# Reading a minibinder's interface with septicolysin

An asparagine on a helix of the target sits where the starting binder's third helix meets it with both hydrogen bonds and nonpolar packing. The target is septicolysin from Lodderomyces elongisporus, possibly a single domain of it, and the binder has 69 residues. All structures and outcomes here are computed predictions, not measurements.

Target: MKLANALKLRANLQTDLKQQESEIRSNLVQQEGLTPSHDSNEQYQKYVLKLGELEKLIVAINYTNTKLRHEYNGQQKSITELILRIKEIKQMISLTELVISRGKAPTINTASDIRILSCVDMKKYDDKLEQLKLELLNLEMKLEEINWQVDLLER

Starting binder: GELSPAEKMYEEIKELARQGKEAEFERKATEFIRKYQDEEDDDVTFKALDKLMNYLFDDDSTSFKLFLR

Computed backbone of the complex, before any changes:
Amino acid sequence: MKLANALKLRANLQTDLKQQESEIRSNLVQQEGLTPSHDSNEQYQKYVLKLGELEKLIVAINYTNTKLRHEYNGQQKSITELILRIKEIKQMISLTELVISRGKAPTINTASDIRILSCVDMKKYDDKLEQLKLELLNLEMKLEEINWQVDLLER
Amino acid sequence: GELSPAEKMYEEIKELARQGKEAEFERKATEFIRKYQDEEDDDVTFKALDKLMNYLFDDDSTSFKLFLR
Repeated sequence: MKLANALKLRANLQTDLKQQESEIRSNLVQQEGLTPSHDSNEQYQKYVLKLGELEKLIVAINYTNTKLRHEYNGQQKSITELILRIKEIKQMISLTELVISRGKAPTINTASDIRILSCVDMKKYDDKLEQLKLELLNLEMKLEEINWQVDLLER
Repeated sequence: GELSPAEKMYEEIKELARQGKEAEFERKATEFIRKYQDEEDDDVTFKALDKLMNYLFDDDSTSFKLFLR
């Protein structure tokens, strides 16, 4: 299967396991004289089998992400390296947004004649934020392209 | 046998988790992945890579407390 399909299957298995766990909790006890709507032993066995499927899929995805190399900006990078760069860019975006939001001079002095002024070059950080957001978009588009091009490797 | 360089580094990462040093743990885990991802065919190294990638790429902030389990 393509890596994009494997990622979707992983998400569906994770959601399905959460739902199955909830159903198991609902059927462990019942009012005296009533029968649970589902057999708890059968539900438990189904949950365990699906958890095994998910674990195998996660290992295969992580193996594929580390094993294969893809051209990005003239270099050969693993999917894992691209994901790490995305995480780093998101952290830099958060920091840059904090600098912009906290470094702005207030438009109105409120309590006194004392003026509060910005200590930062706001244009510099606005330009940096734009560059970071563009790089993030390019990486996310590249990953989407790769996810549809590569086959899932079994480890 | 002696521990490989990857095994020694992974033990250091686990010790950071035991000490509750989340920021240092994440930095060292990232360094491990960058350094040892080319050894993915070694079973011991890949188990460490797999566990660290599952932690780092999961959006659930509570996963740090579960890392050592």

Each step alters the binder and is compared with the working design, the best so far. Substitutions carry forward only where stated.

## Step 1

Binder D42 grazes target R155, while F57 rests against target T80, I83 and L84. What follows from D to F at position 42 with F to V at position 57?

Prediction: The modelled interaction gets much weaker, and no reliable pose emerges. Valine may be too small for that largely nonpolar patch, though either substitution could be responsible.

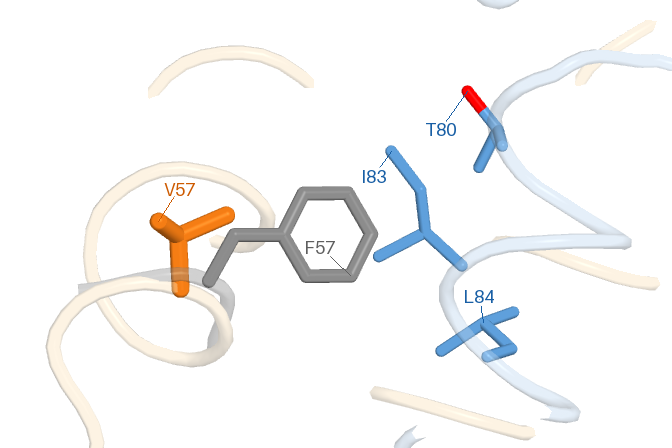
F to V at position 57, overlaid on the earlier pose, with the old side chain gray, the new one orange and target T80, I83 and L84 blue. Here and below, any dashes link polar atoms that lie close in one sampled model; the discussion ignores those that don't recur across predictions.

## Step 2

Binder F46 lies against target V59, N62, Y63 and R155. What does F to A at position 46 do?

Prediction: Modelled binding weakens sharply, leaving the binder's placement uncertain. Removing the ring probably empties a central packing site.

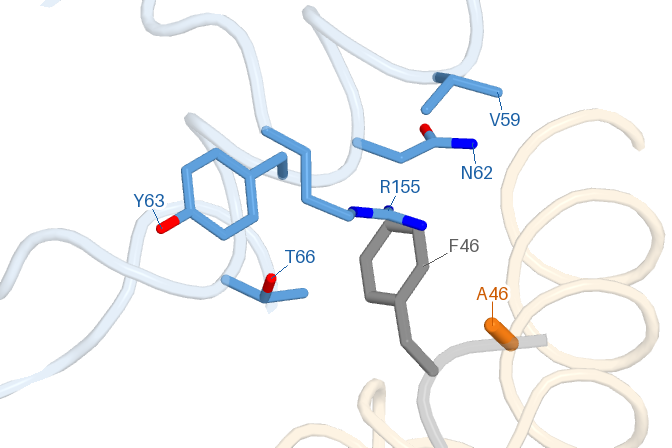
F to A at position 46, near target V59, N62, Y63 and R155.

## Step 3

Binder E40, in a loop, touches target Y63, forms a salt bridge with K67 and hydrogen-bonds to R155 through its backbone. How does E to P at position 40 fare?

Prediction: The modelled interaction holds about steady. Proline keeps the packing and backbone bond, so the salt bridge seems dispensable.

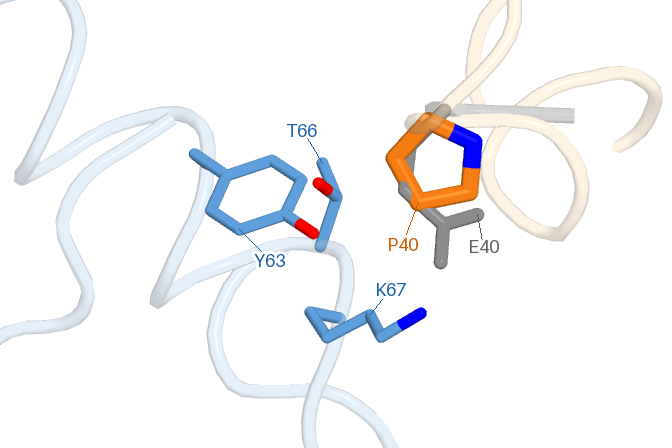
E to P at position 40, near target Y63, T66 and K67.

## Step 4

Binder T30 contacts target L84, and N54 hydrogen-bonds to target N62. What comes of T to I at position 30 with N to Q at position 54?

Prediction: The modelled interaction gets weaker. I30 still meets L84, and binder E26 gains a salt bridge with target K87, but the longer Q54 trades the N62 bond for packing on target I58. That trade is a plausible, unisolated cause.

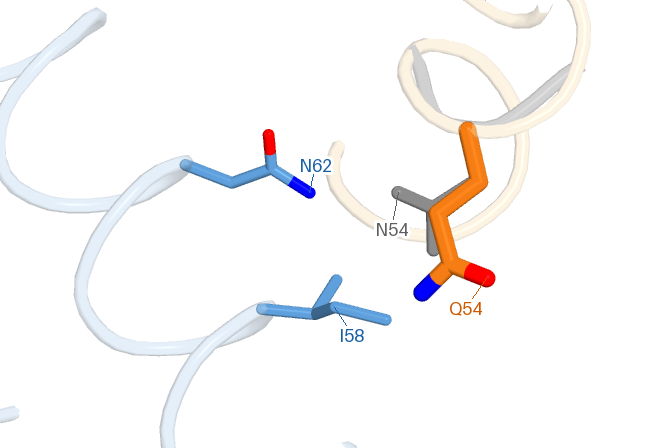
N to Q at position 54, near target I58 and N62.

## Step 5

Binder F46 spans target V59, N62, Y63 and R155. What is the effect of F to M at position 46?

Prediction: A far weaker modelled interaction results. Methionine touches only R155, and binder E40 loses its packing on target Y63 and K67 and its bond to R155. A flexible chain apparently cannot replace the broad ring, which may also steady the nearby loop.

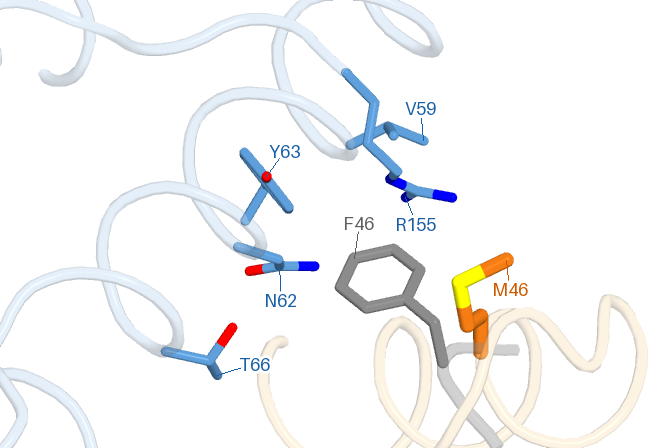
F to M at position 46, near target V59, N62, Y63 and R155.

## Step 6

Binder Q37, in the loop, hydrogen-bonds to target S78 and E81 and leans on E81. What happens with Q to I at position 37?

Prediction: The modelled interaction gets stronger, and this becomes the working design. Isoleucine packs against target T66, S78, T80 and E81, and binder E40 now reaches T66. Covering the carbon atoms of these polar residues seems worth more than the lost hydrogen bonds.

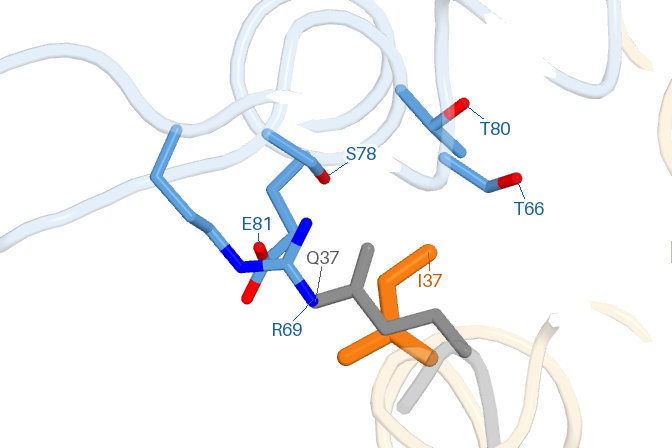
Q to I at position 37, near target T66, S78, T80 and E81.

## Step 7

Binder M53 nestles against target N62, T66 and T80. What does M to V at position 53 bring?

Prediction: Modelled binding becomes much weaker, with no dependable pose. Short, branched valine probably lacks the reach, and it suits a helix less well.

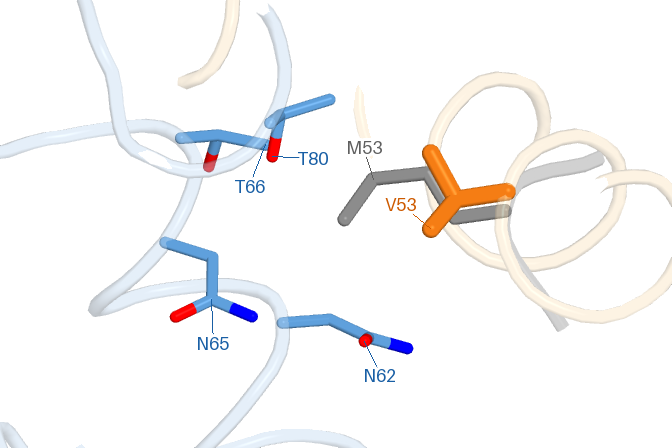
M to V at position 53, near target N62, T66 and T80.

## Step 8

Binder E40 contacts target Y63, T66, K67 and R155, and F46 covers V59, N62, Y63 and R155. How do E to L at position 40 and F to L at position 46 fare together?

Prediction: The modelled interaction is far weaker, and the pose becomes uncertain. Losing the ring would fit steps 2 and 5, although L40 may contribute.

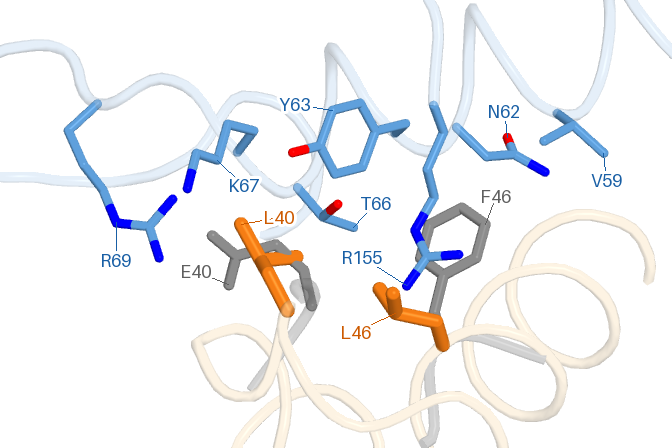
E to L at position 40 and F to L at position 46, overlaid on the earlier pose, near target V59, N62, Y63, K67 and R155.

## Step 9

Binder E40 pairs with target K67 and touches Y63, T66 and R155, while D50 hydrogen-bonds to target N62. What follows from E to P at position 40 with D to N at position 50?

Prediction: The modelled interaction strengthens, and both substitutions enter the working design. P40 loses only the salt bridge, and N50 still bonds to N62. Proline may stiffen the loop, and a neutral amide is easier to bury than a carboxylate. Step 3 hints that N50 matters more, but it is never tried alone.

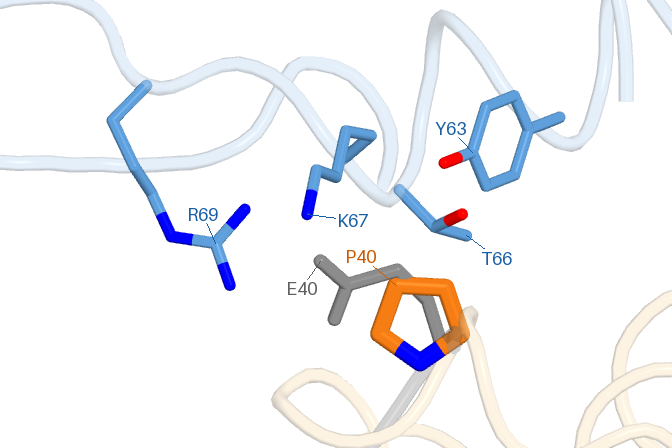
E to P at position 40, near target Y63, T66, K67 and R69.

## Step 10

Binder L3, near the chain's start, has no lasting target contact. What does L to K at position 3 do?

Prediction: Modelled binding is essentially unchanged. Lysine also stays clear of the target, which likely explains this.

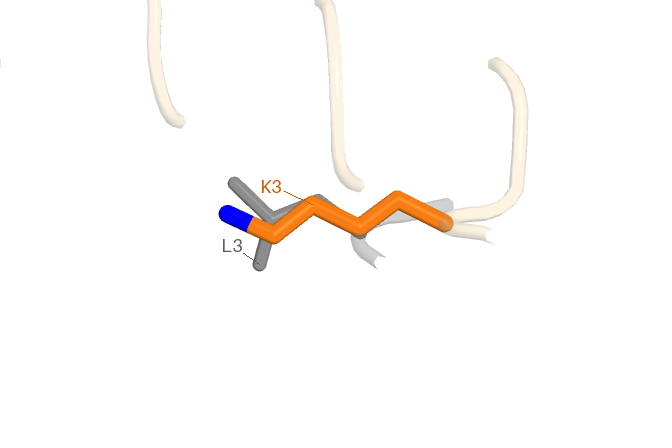
L to K at position 3, with no target residue close enough to draw.

## Step 11

Binder E26 in helix 2 and V44 in helix 3 make no steady target contact. What comes of E to Q at position 26 with V to P at position 44?

Prediction: Little changes in the modelled interaction. Neither new residue engages the target, and proline is perhaps tolerated because it sits near its helix's start.

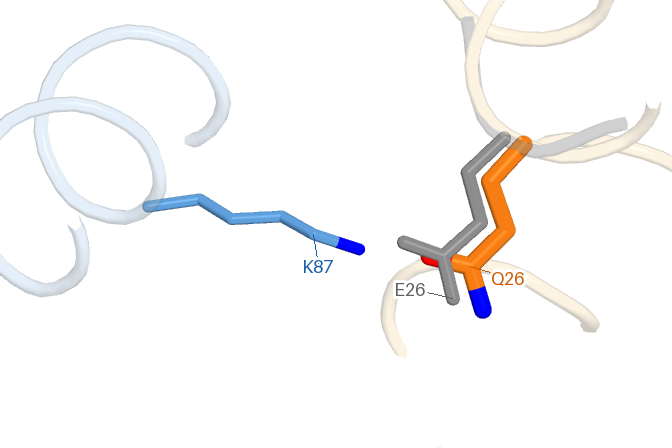
E to Q at position 26, near target K87.

## Step 12

Binder R34 brushes target L84 and E88, F46 covers V59, N62, Y63 and R155, N50 bonds to N62, and F57 meets T80, I83 and L84. What happens with R to M at position 34, F to I at position 46, N to D at position 50 and F to Y at position 57?

Prediction: The modelled interaction weakens greatly, and no trustworthy pose remains. Losing F46 is again a suspect, but the four effects cannot be separated.

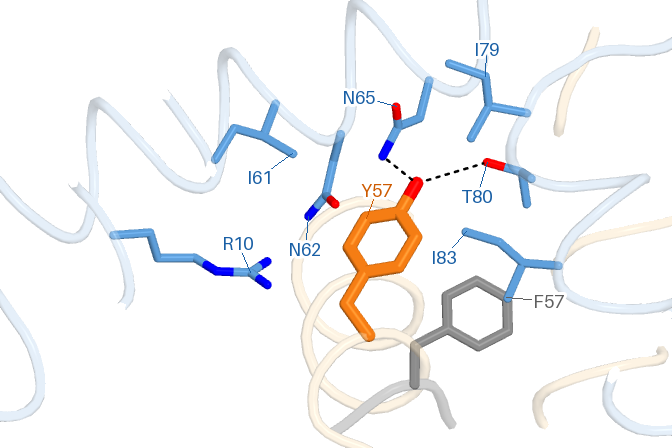
F to Y at position 57, near target residues including N62, I79, T80 and I83.

## Step 13

Binder E26 has no steady target partner. How does E to Q at position 26 fare alone?

Prediction: The modelled interaction stays about level. Glutamine only skims target K87 and Q91, probably too lightly to matter.

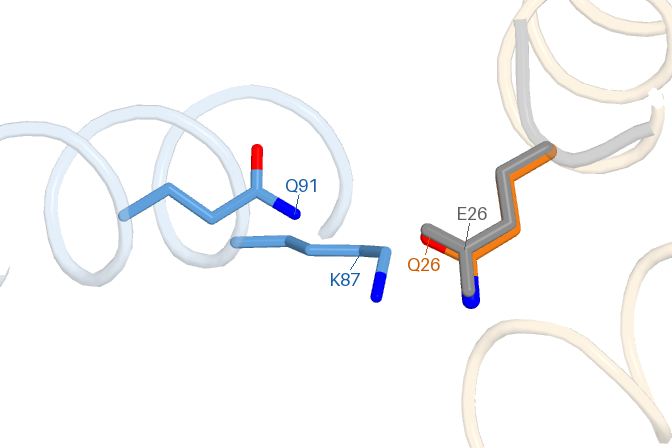
E to Q at position 26, near target K87 and Q91.

## Step 14

Binder M53 packs against target N62, T66 and T80, while E11, F25 and L68 lack steady target contacts. What follows from E to A at position 11, F to T at position 25, M to Q at position 53 and L to A at position 68?

Prediction: A stronger modelled interaction makes this the working design. Q53 packs against N62 and T80 and hydrogen-bonds to T80, while the other new residues stay off the target. Binder E26 gains a salt bridge with target K87, and N50 a backbone hydrogen bond with N62. Glutamine's length and polar tip plausibly help, but no substitution is isolated.

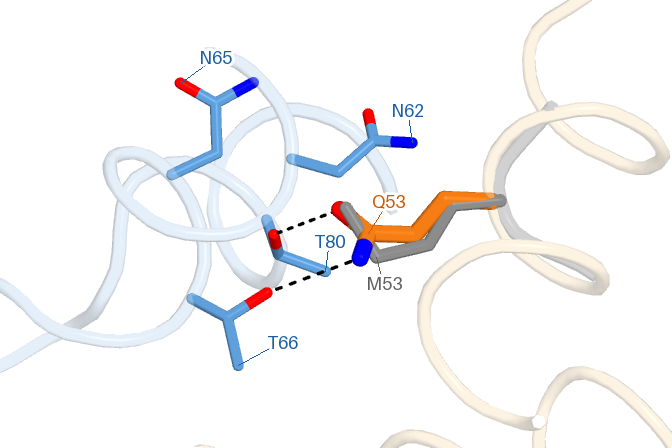
M to Q at position 53, near target N62, T66 and T80.

## Step 15

Binder I37 packs against target T66, S78, T80 and E81 and makes a backbone bond with R69, while N50 bonds to target N62. What results from I to M at position 37 with N to R at position 50?

Prediction: Modelled binding is much weaker, without a credible pose. Either longer side chain could disturb the fit.

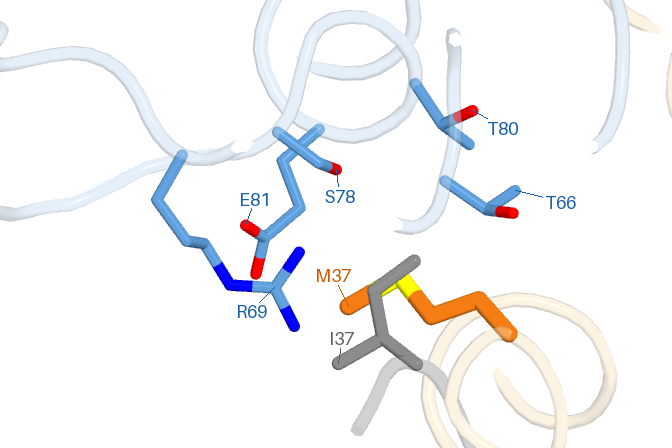
I to M at position 37, near target T66, S78, T80 and E81.

## Step 16

Binder N50 hydrogen-bonds to target N62. What does N to R at position 50 do alone?

Prediction: The modelled interaction gets far weaker, with no settled pose. Arginine is probably too bulky where aspartate and asparagine fit. This could account for step 15, leaving M37's effect unknown.

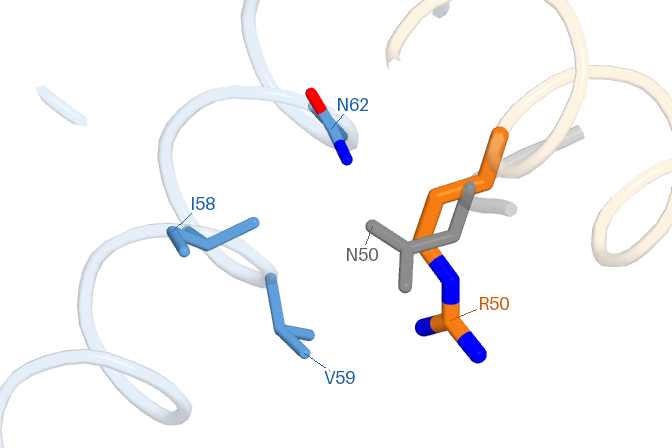
N to R at position 50, near target I58, V59 and N62.

## What the target wants

The best design carries the substitutions of steps 6, 9 and 14. Its modelled interaction is far stronger than the starting binder's, and its interface is predicted with confidence.

Final binder: GELSPAEKMYAEIKELARQGKEAETERKATEFIRKYIDEPDDDVTFKALNKLQNYLFDDDSTSFKLFAR

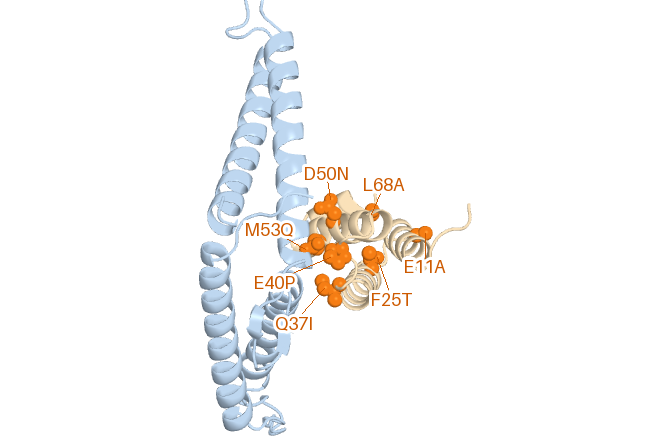
The final complex, with the target pale blue, the binder pale orange and side chains that differ from the start as orange spheres.

The predictions favor phenylalanine at binder position 46, against target V59, N62, Y63 and R155, and isoleucine at 37, against T66, S78, T80 and E81. Around target N62, they favor small hydrogen-bonding side chains, with asparagine at 50 and 54, and a longer one, glutamine or methionine, at 53. Binder F57 covers target T80, I83 and L84, though its importance is never tested alone.

Proline suits position 40. Binder D38, D41 and D43 pair with target R69, K67 and R155 respectively, but go untested, while positions 3 and 26 appear tolerant. The predictions argue most clearly against removing the ring at 46, or placing valine at 53 or arginine at 50.